Side-chain edits to a minibinder against RecX

The target is the regulatory protein RecX from Alteromonadaceae, or possibly one domain of it, and the binder is a 67-residue minibinder. Every structure and effect on binding described here is computed, and none is measured.

Target sequence: MSDSNRKIITEAIIRMLARREHSVVEILRKLTLKGYDERECVPIVTELRETGVQSDARFAEAKIRSLQHRGVGPVRLKNELSQHDIDEDIINAAIAEADTDWFALALAAKEKKFGLALPEDVKQRQKQMQFLRYRGFTHSQIQYAINGE

Starting design: VSSDLSEGEQLAALFRSFNPAEKRRLIGNVADGAEYLRRRFPGSELLAEYAAAVEQLRRELEEEEEE

Predicted complex (target, then binder):
């Protein structure tokens, strides 16, 4: 691979990282969609990771903040991060570092969608549970949100 | 087409959204890498802008800590 070609690919990656953090998987997918050869891209992305310019850990931290802002719970959040082929230890550390009050987040999501009132019947309760489960909250977080505690 | 901030300026703006501890950790790692890339590809205006923006953010963080 020529030094000129390595420069072009490096610049493309920096343009991505200048906008936000990216995972290795995300960078490679976007480069491939732009027509770059993955075999040429992998060593360059690896070098950028080793220098600290790219970081799956920072990507995970940034993604967690984005998903929390959108009312996404810990089960779905972890599943979405896992799609980026990120080490489970990195994902778990980023989740722990965020120190999110998942119960408060579940309550806020319920209140935003359904209002402050408790569900009046089984049908309303089941609808609220399904919504919060789809958002990725655990059973205990859902019970907390629906019961108003 | 250039109605936007430079890529370096965009990265600096992103980093300003983090709390001080996050900024210090991230900027330290990225600053060393950005300087490496600038020296590796000395003809790249983009990488020079990137390195300069990261260094400026590092200096701003140090000034905040001295208060």
């Amino acid at each position: 691979m020529s030094d000129s070609n390595r420069k072009i690919i490096t610049e493309a990656i920096i343009r991505m990282l200048a906008r936000r953090e990216h995972s290795v998987v995300e960078i490679l997918r976007k480069l491939t969609l732009k027509g770059y050869d993955e075999r040429e891209c992998v060593p360059i992305v690896t070098e950028l990771r080793e220098t600290g310019v790219q970081s799956d850990a920072r990507f995970a931290e940034a993604k967690i903040r984005s998903l929390q802002h959108r009312g996404v719970g810990p089960v779905r959040l972890k599943n979405e991060l896992s799609q980026h082929d990120i080490d489970e230890d990195i994902i778990n550390a980023a989740i722990a570092e965020a120190d999110t009050d998942w119960f408060a987040l579940a309550l806020a999501a319920k209140e935003k969608k359904f209002g402050l009132a408790l569900p009046e019947d089984v049908k309303q309760r089941q609808k609220q549970m399904q919504f919060l489960r789809y958002r990725g909250f655990t059973h205990s977080q859902i019970q907390y949100a629906i019961n108003g505690e | 087409v250039s109605s936007d901030l430079s890529e370096g300026e965009q990265l600096a703006a992103l980093f300003r959204s983090f709390n001080p501890a996050e900024k210090r950790r991230l900027i330290g790692n990225v600053a060393d890498g950005a300087e490496y890339l600038r020296r590796r590809f000395p003809g790249s205006e983009l990488l020079a802008e990137y390195a300069a923006a990261v260094e400026q953010l590092r200096r701003e963080l140090e000034e905040e800590e001295e208060e």

The starting design meets a largely helical surface of the target. From binder helix 1, E7 pairs with target R15, while L11 and L14 rest on target A18 and R20. Binder F18, E22 and L26 reach target R65 and R58. Further along helix 2, Y36 and L37 cover target E47, L48, T51 and V53, and R40 pairs with target D3. The following loop and helix 3 lie along the target stretch from R6 to R15. Each mutant is built on the best design so far, called the current lead, and compared with it. Edits always refer to binder residues.

1. E7D shortens the helix 1 glutamate that lies against target R15 and forms a salt bridge with it. Predicted affinity decreases relative to the starting design, which remains the lead. D7 keeps the salt bridge but not the packing, and binder L46 loses touch with target I14. In this pose the extra methylene may supply useful contact.

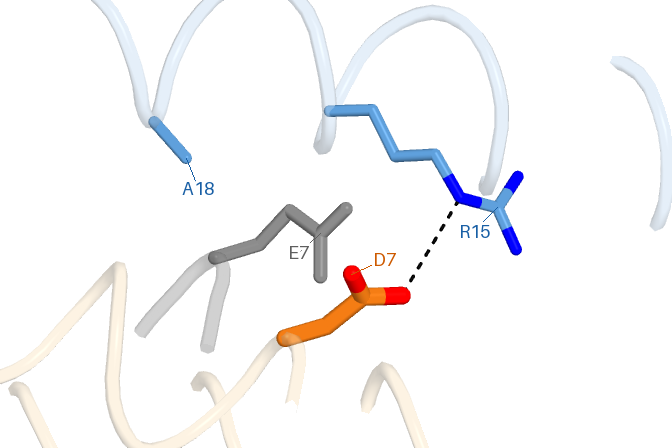
E7D near target R15 and A18, with the old side chain in gray, the new one in orange and target residues in blue. These views use one predicted model apiece and draw its polar contacts as dashes; the description keeps to bonds found in a majority of the models.

2. L14K puts a charge in helix 1 where leucine rests on target R20. Against the current lead, it likely wins on binding and is carried forward. K14 only grazes target R19, and the salt bridge from binder E22 to target R65 disappears. These contacts do not explain the gain.

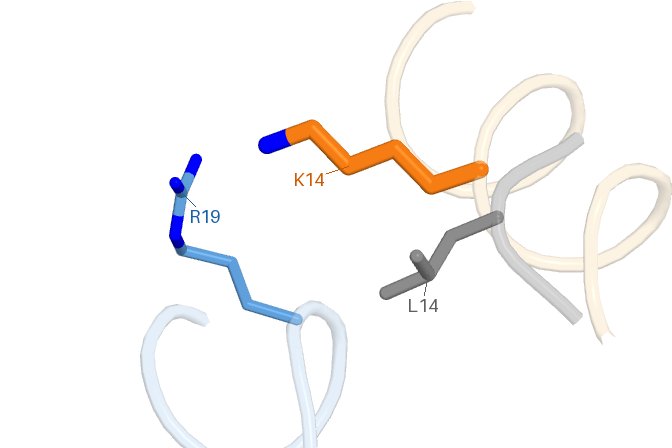
L14K beside target R19, with the old binder laid onto the new pose.

3. Consider L37T, at a helix 2 leucine that now packs against target T10, I14 and L48. Predicted affinity is sharply lowered. The binder adopts a different pose, in which T37 merely brushes target T51. A short, polar side chain is probably unable to fill this largely nonpolar patch.

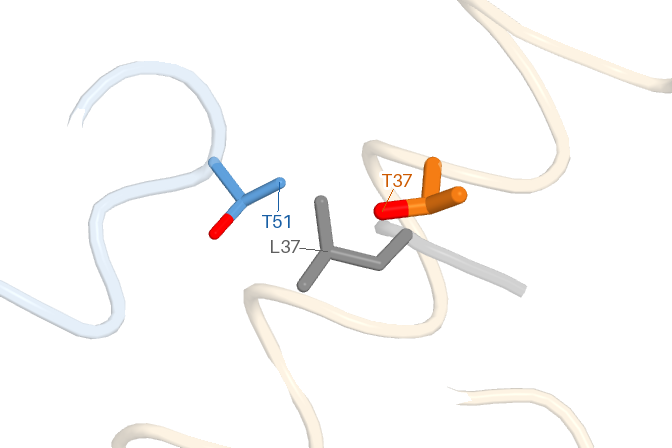
L37T beside target T51, with the old binder laid onto the new pose.

4. Y36F removes the hydroxyl from a helix 2 tyrosine that hydrogen-bonds to target E47 and lies against E47 and T51. The edit probably leaves the binder holding the target more tightly, and this mutant becomes the current lead. The pose shifts, and F36 contacts target T10, E47, L48, T51 and V53. Binder E7 and Q10 now engage target R19, and binder N29 reaches the backbone of target L17, although binder L37 gives up some packing and R40 its salt bridge. The gain may owe more to this reseating than to the missing hydroxyl itself.

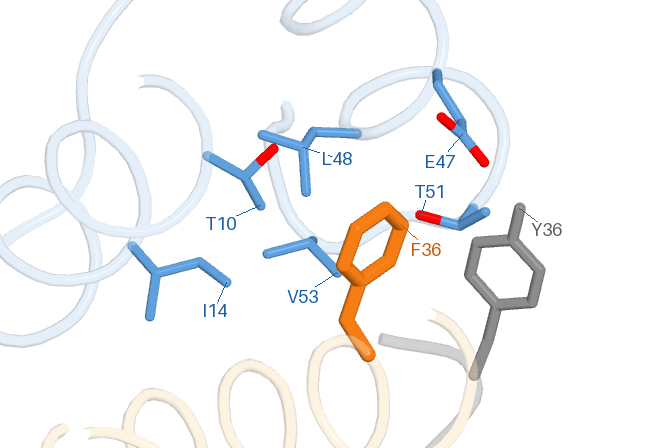
Y36F among target T10, I14, E47, L48, T51 and V53.

5. N29Q lengthens the helix 2 asparagine that bonds to the backbone of target L17 and sits against target A18. Predicted affinity decreases steeply, and no reliable pose emerges. A backbone partner has little freedom to move, so the longer amide may overshoot it or crowd the interface.

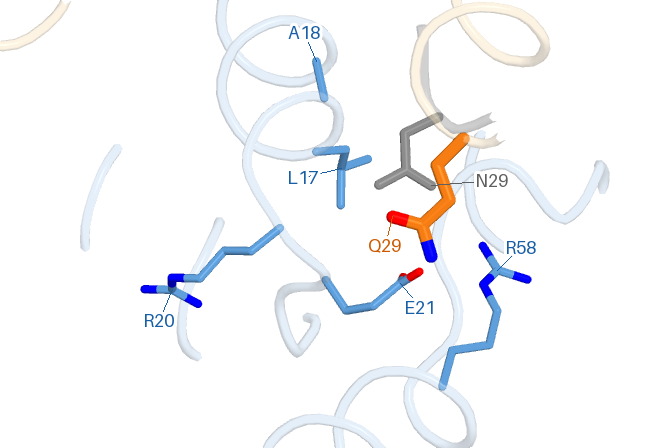
N29Q near target L17, A18, R20, E21 and R58, with the mutant laid onto the earlier pose.

6. K14L, D32R and E55R are made together. Binder K14 now lies on target R19, D32 in helix 2 just reaches target V53, and E55 in helix 3 has no lasting contact. The combination likely wins on binding, and all three edits pass into the current lead. L14 stays on target R19, and R55 makes no stable contact. R32 forms a salt bridge with target E21 and lies along target R58 despite their shared charge. Binder R25 also meets target R65, and binder R40 regains target D3. The new pairing with E21 is a plausible contributor, but this mutant alone cannot apportion the credit.

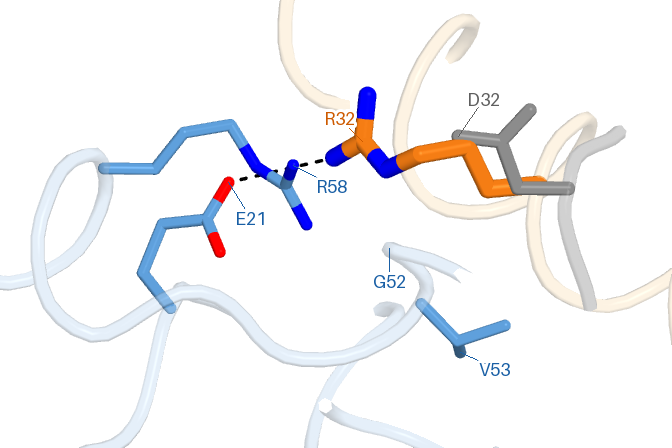
D32R among target E21, G52, V53 and R58.

7. Consider F36Y, which restores the hydroxyl to the ring lying on target T10, E47, L48, T51 and V53. Predicted affinity is neither raised nor lowered, so F36 stays. Y36 bonds to target E47 again and keeps its packing on T10, L48 and V53. In this background either ring appears to serve, perhaps because the hydrogen bond offsets the reduced packing.

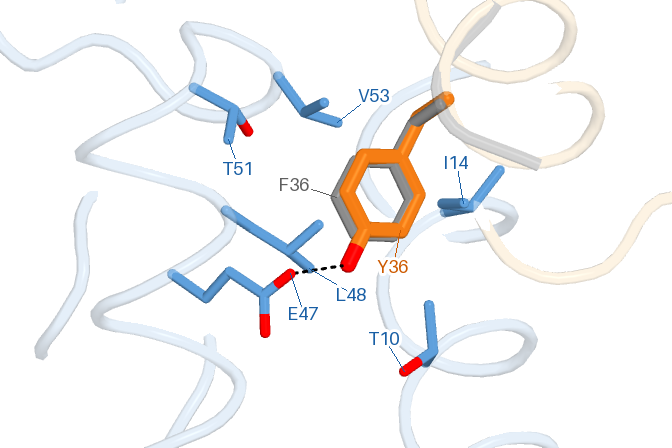
F36Y among target T10, I14, E47, L48, T51 and V53.

8. S44T adds a methyl group to the loop serine that hydrogen-bonds to target E11. The binder probably holds the target just as tightly, and the lead is unchanged. T44 makes the same bond, suggesting that a small hydroxyl side chain of either kind suffices.

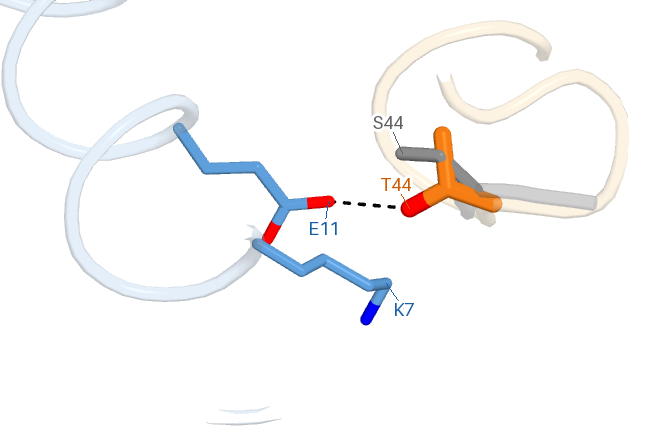
S44T near target K7 and E11.

9. E7D is tried again, with the glutamate now lying on target R15 and pairing with target R19. Predicted affinity is maintained, and E7 is kept. D7 both packs and pairs with R15, while binder N29 loses its bond to the backbone of target L17. Unlike in mutant 1, aspartate retains the packing, so the cost of shortening seems to depend on the pose.

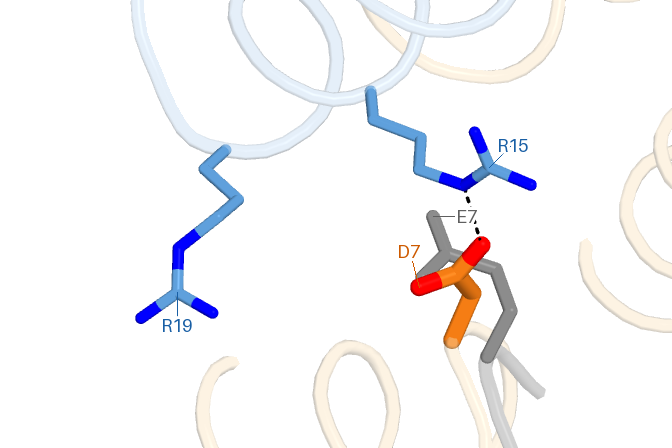
E7D near target R15 and R19.

10. L14D, F36M and L37I alter, respectively, the leucine on target R19, the ring spanning the patch around target L48, and the leucine on target I14. Against the current lead, the mutant likely loses on binding by a wide margin. D14 pairs with target R19, but binder E7 no longer does. M36 contacts target I14, L48, T51 and V53 while leaving T10 and E47, and I37 stays on I14. The bond from binder N29 to target L17 also goes. Losing the flat ring may matter, as may competition between two acids for one arginine, but no edit is isolated.

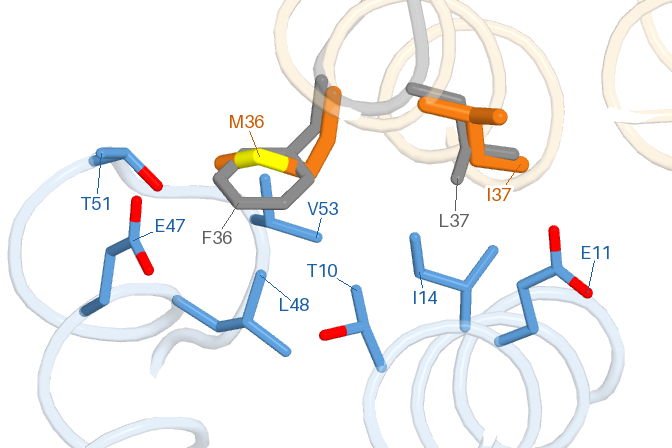
F36M and L37I among target T10, E11, I14, E47, L48, T51 and V53.

11. Consider E7D, G33V and R40Q together. Binder E7 engages target R15 and R19, G33 in helix 2 scarcely meets target I14, and R40 pairs with target D3 close to target R6. Predicted affinity is neither raised nor lowered, and none of the edits is retained. D7 pairs with both R15 and R19, V33 packs on target I14, L17 and A18, and Q40 bonds to R6. However, binder N29 loses its backbone bonds to L17 and A18, so the added packing may be offset by lost polar contacts.

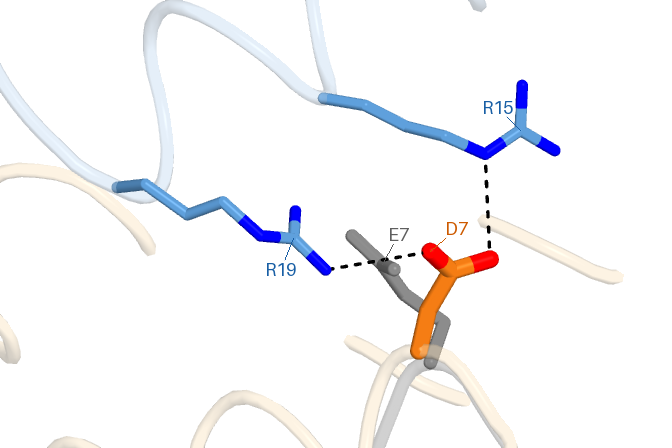
E7D, one of the edits in this mutant, near target R15 and R19.

12. F41R replaces the loop phenylalanine that rests on target R6, K7 and T10. It probably leaves the binder holding the target far less tightly, and the complex cannot be modelled with confidence. A ring can lie on the aliphatic stems of arginine and lysine, whereas another positive charge would likely be repelled by their tips.

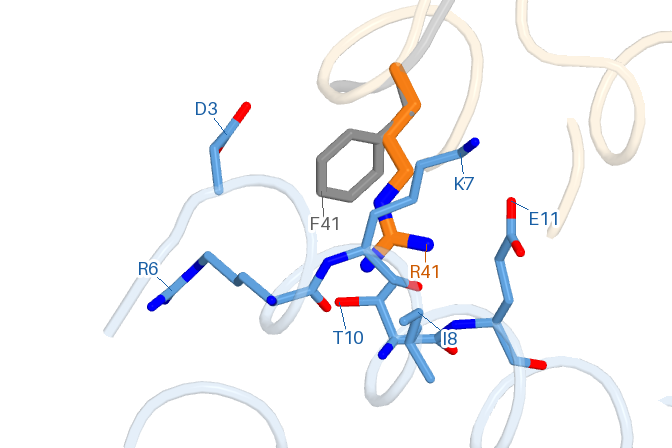
F41R near target D3, R6, K7, I8, T10 and E11, with the mutant laid onto the earlier pose.

13. L46F enlarges the helix 3 leucine lying against target E11 and R15. Predicted affinity is maintained, and the lead stands. F46 extends to target I14 as well, but binder S44 loses its bond to target E11. The site seems to accept extra bulk without a net benefit.

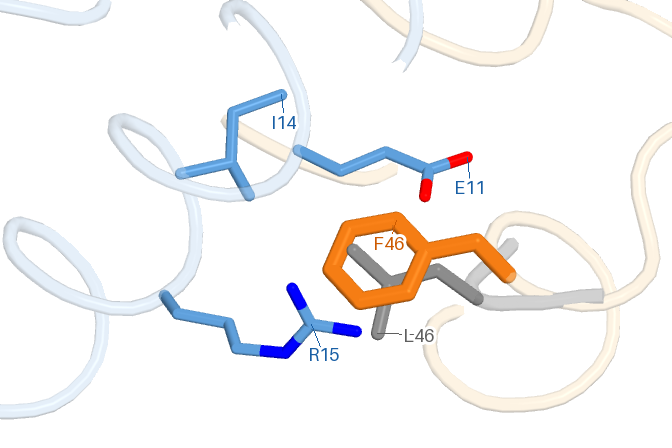
L46F against target E11, I14 and R15.

14. R32D reverses the charge of the residue that pairs with target E21 and lies along target R58. Against the current lead, it likely loses heavily on binding. D32 finds no lasting partner, the pose shifts, and binder E7, Q10 and L14 all release target R19. This single reversion supports a major role for R32 in the gain of mutant 6, presumably because a long, positive side chain can reach E21 and steady the pose.

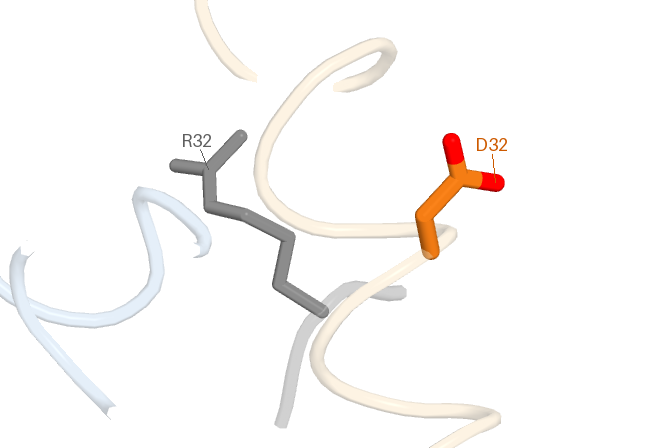
R32D with the old binder laid onto the new pose and no target residue close enough to draw.

15. Consider L46I, which moves the branch point of the side chain resting on target E11 and R15. Predicted affinity is neither raised nor lowered, and L46 stays. I46 touches the same residues. Together with mutant 13, this suggests that the exact shape of the hydrophobic group matters little here.

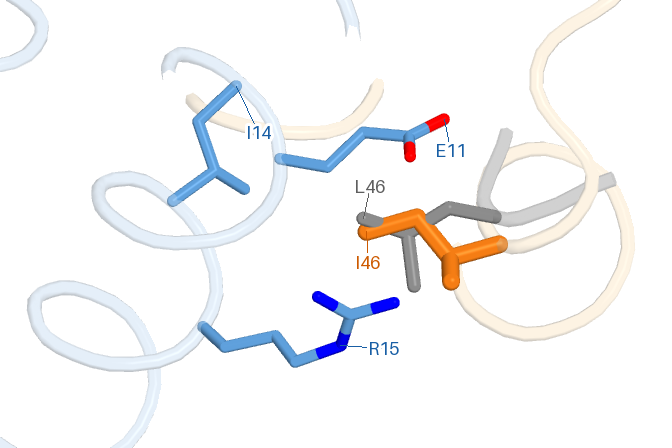
L46I near target E11, I14 and R15.

16. E35R reverses the charge of a helix 2 residue with no persistent target contact. The binder probably holds the target just as tightly, and the edit is not adopted. R35 finds no partner either, so the value of arginine at position 32 likely reflects its placement more than overall charge.

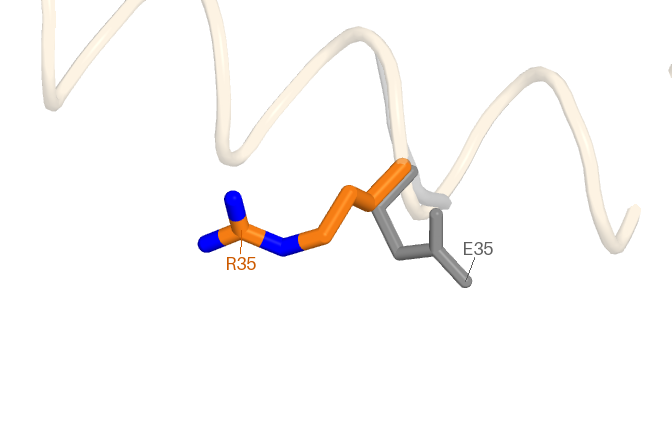
E35R, with no target residue close enough to draw.

17. V30I slightly enlarges a helix 2 residue that skims target A18. Predicted affinity is maintained, leaving the lead as it is. I30 also only skims A18, and a new contact between binder L11 and target R19 brings no evident benefit. The added carbon probably buries little surface.

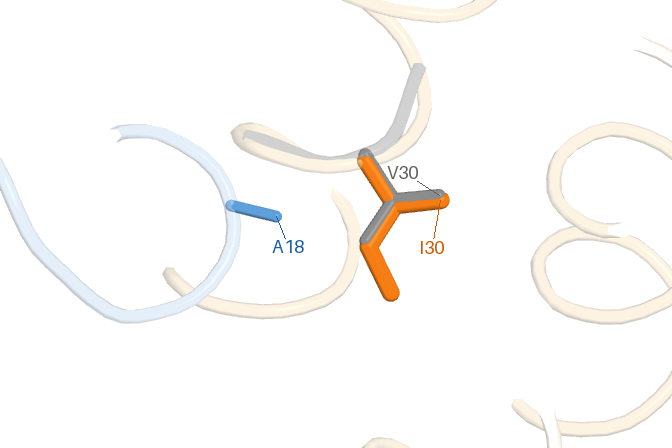
V30I beside target A18.

18. R32M, R40I and Y50H replace the binder's salt-bridge partners for target E21 and D3, along with the helix 3 tyrosine on target I14 and A18. Against the current lead, the mutant likely loses badly on binding, and it yields no trustworthy pose. Neither methionine nor isoleucine can form a salt bridge, and histidine is smaller and more polar than tyrosine. Any of these changes could contribute.

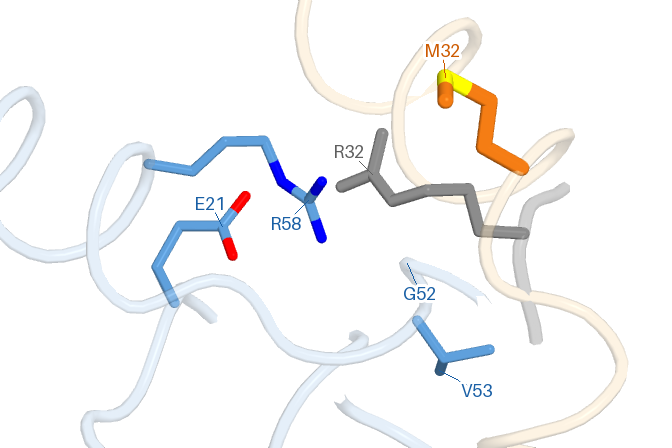
R32M near target E21, G52, V53 and R58, with the mutant laid onto the earlier pose.

19. Consider Y50E, which changes only the tyrosine covering target I14 and A18. Predicted affinity is greatly lowered. E50 makes no stable contact, and helix 1 loses several contacts with target R15 and R19. Binder F36 and L47 pick up target I14 and A18, apparently without compensating. A carboxylate is probably a poor substitute for a ring over these nonpolar residues.

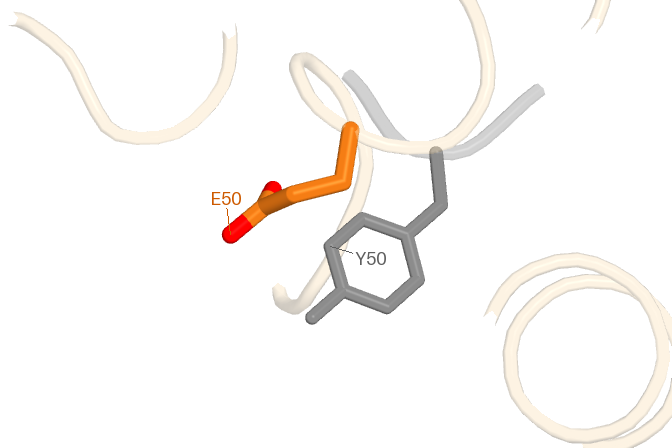
Y50E with the old binder laid onto the new pose and no target residue close enough to draw.

The best design overall is mutant 6, which differs from the start by D32R, Y36F and E55R, position 14 having returned to leucine. It is predicted to bind far better than the starting design, with a confidently modelled interface.

Final design: VSSDLSEGEQLAALFRSFNPAEKRRLIGNVARGAEFLRRRFPGSELLAEYAAAVRQLRRELEEEEEE

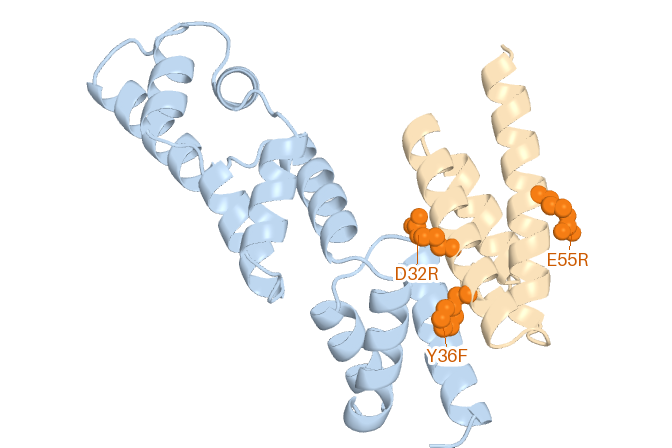
The final complex, with the target in pale blue, the binder in pale orange and side chains that differ from the start as orange spheres.

For this target, the predictions favor a nonpolar centre with well-placed polar contacts around it. The centre takes an aromatic ring at binder position 36 over target T10, L48 and V53, leucine at 37 on target I14, and tyrosine at 50 on target I14 and A18. Phenylalanine at 41 covers target R6, K7 and T10. Around these, the predictions favor arginine at 32 for target E21 and asparagine at 29 for the backbone of target L17 and A18. An acid at 7 suits target R15 and R19, with glutamate the safer choice. Position 44 accepts serine or threonine, position 46 accepts varied hydrophobic shapes, and the edits at 30 and 35 make little difference. The changes predicted to be most damaging on their own, and so best avoided, are a longer amide at 29, an acid at 32 or 50, a small polar residue at 37, and a positive charge at 41 facing the target's basic residues.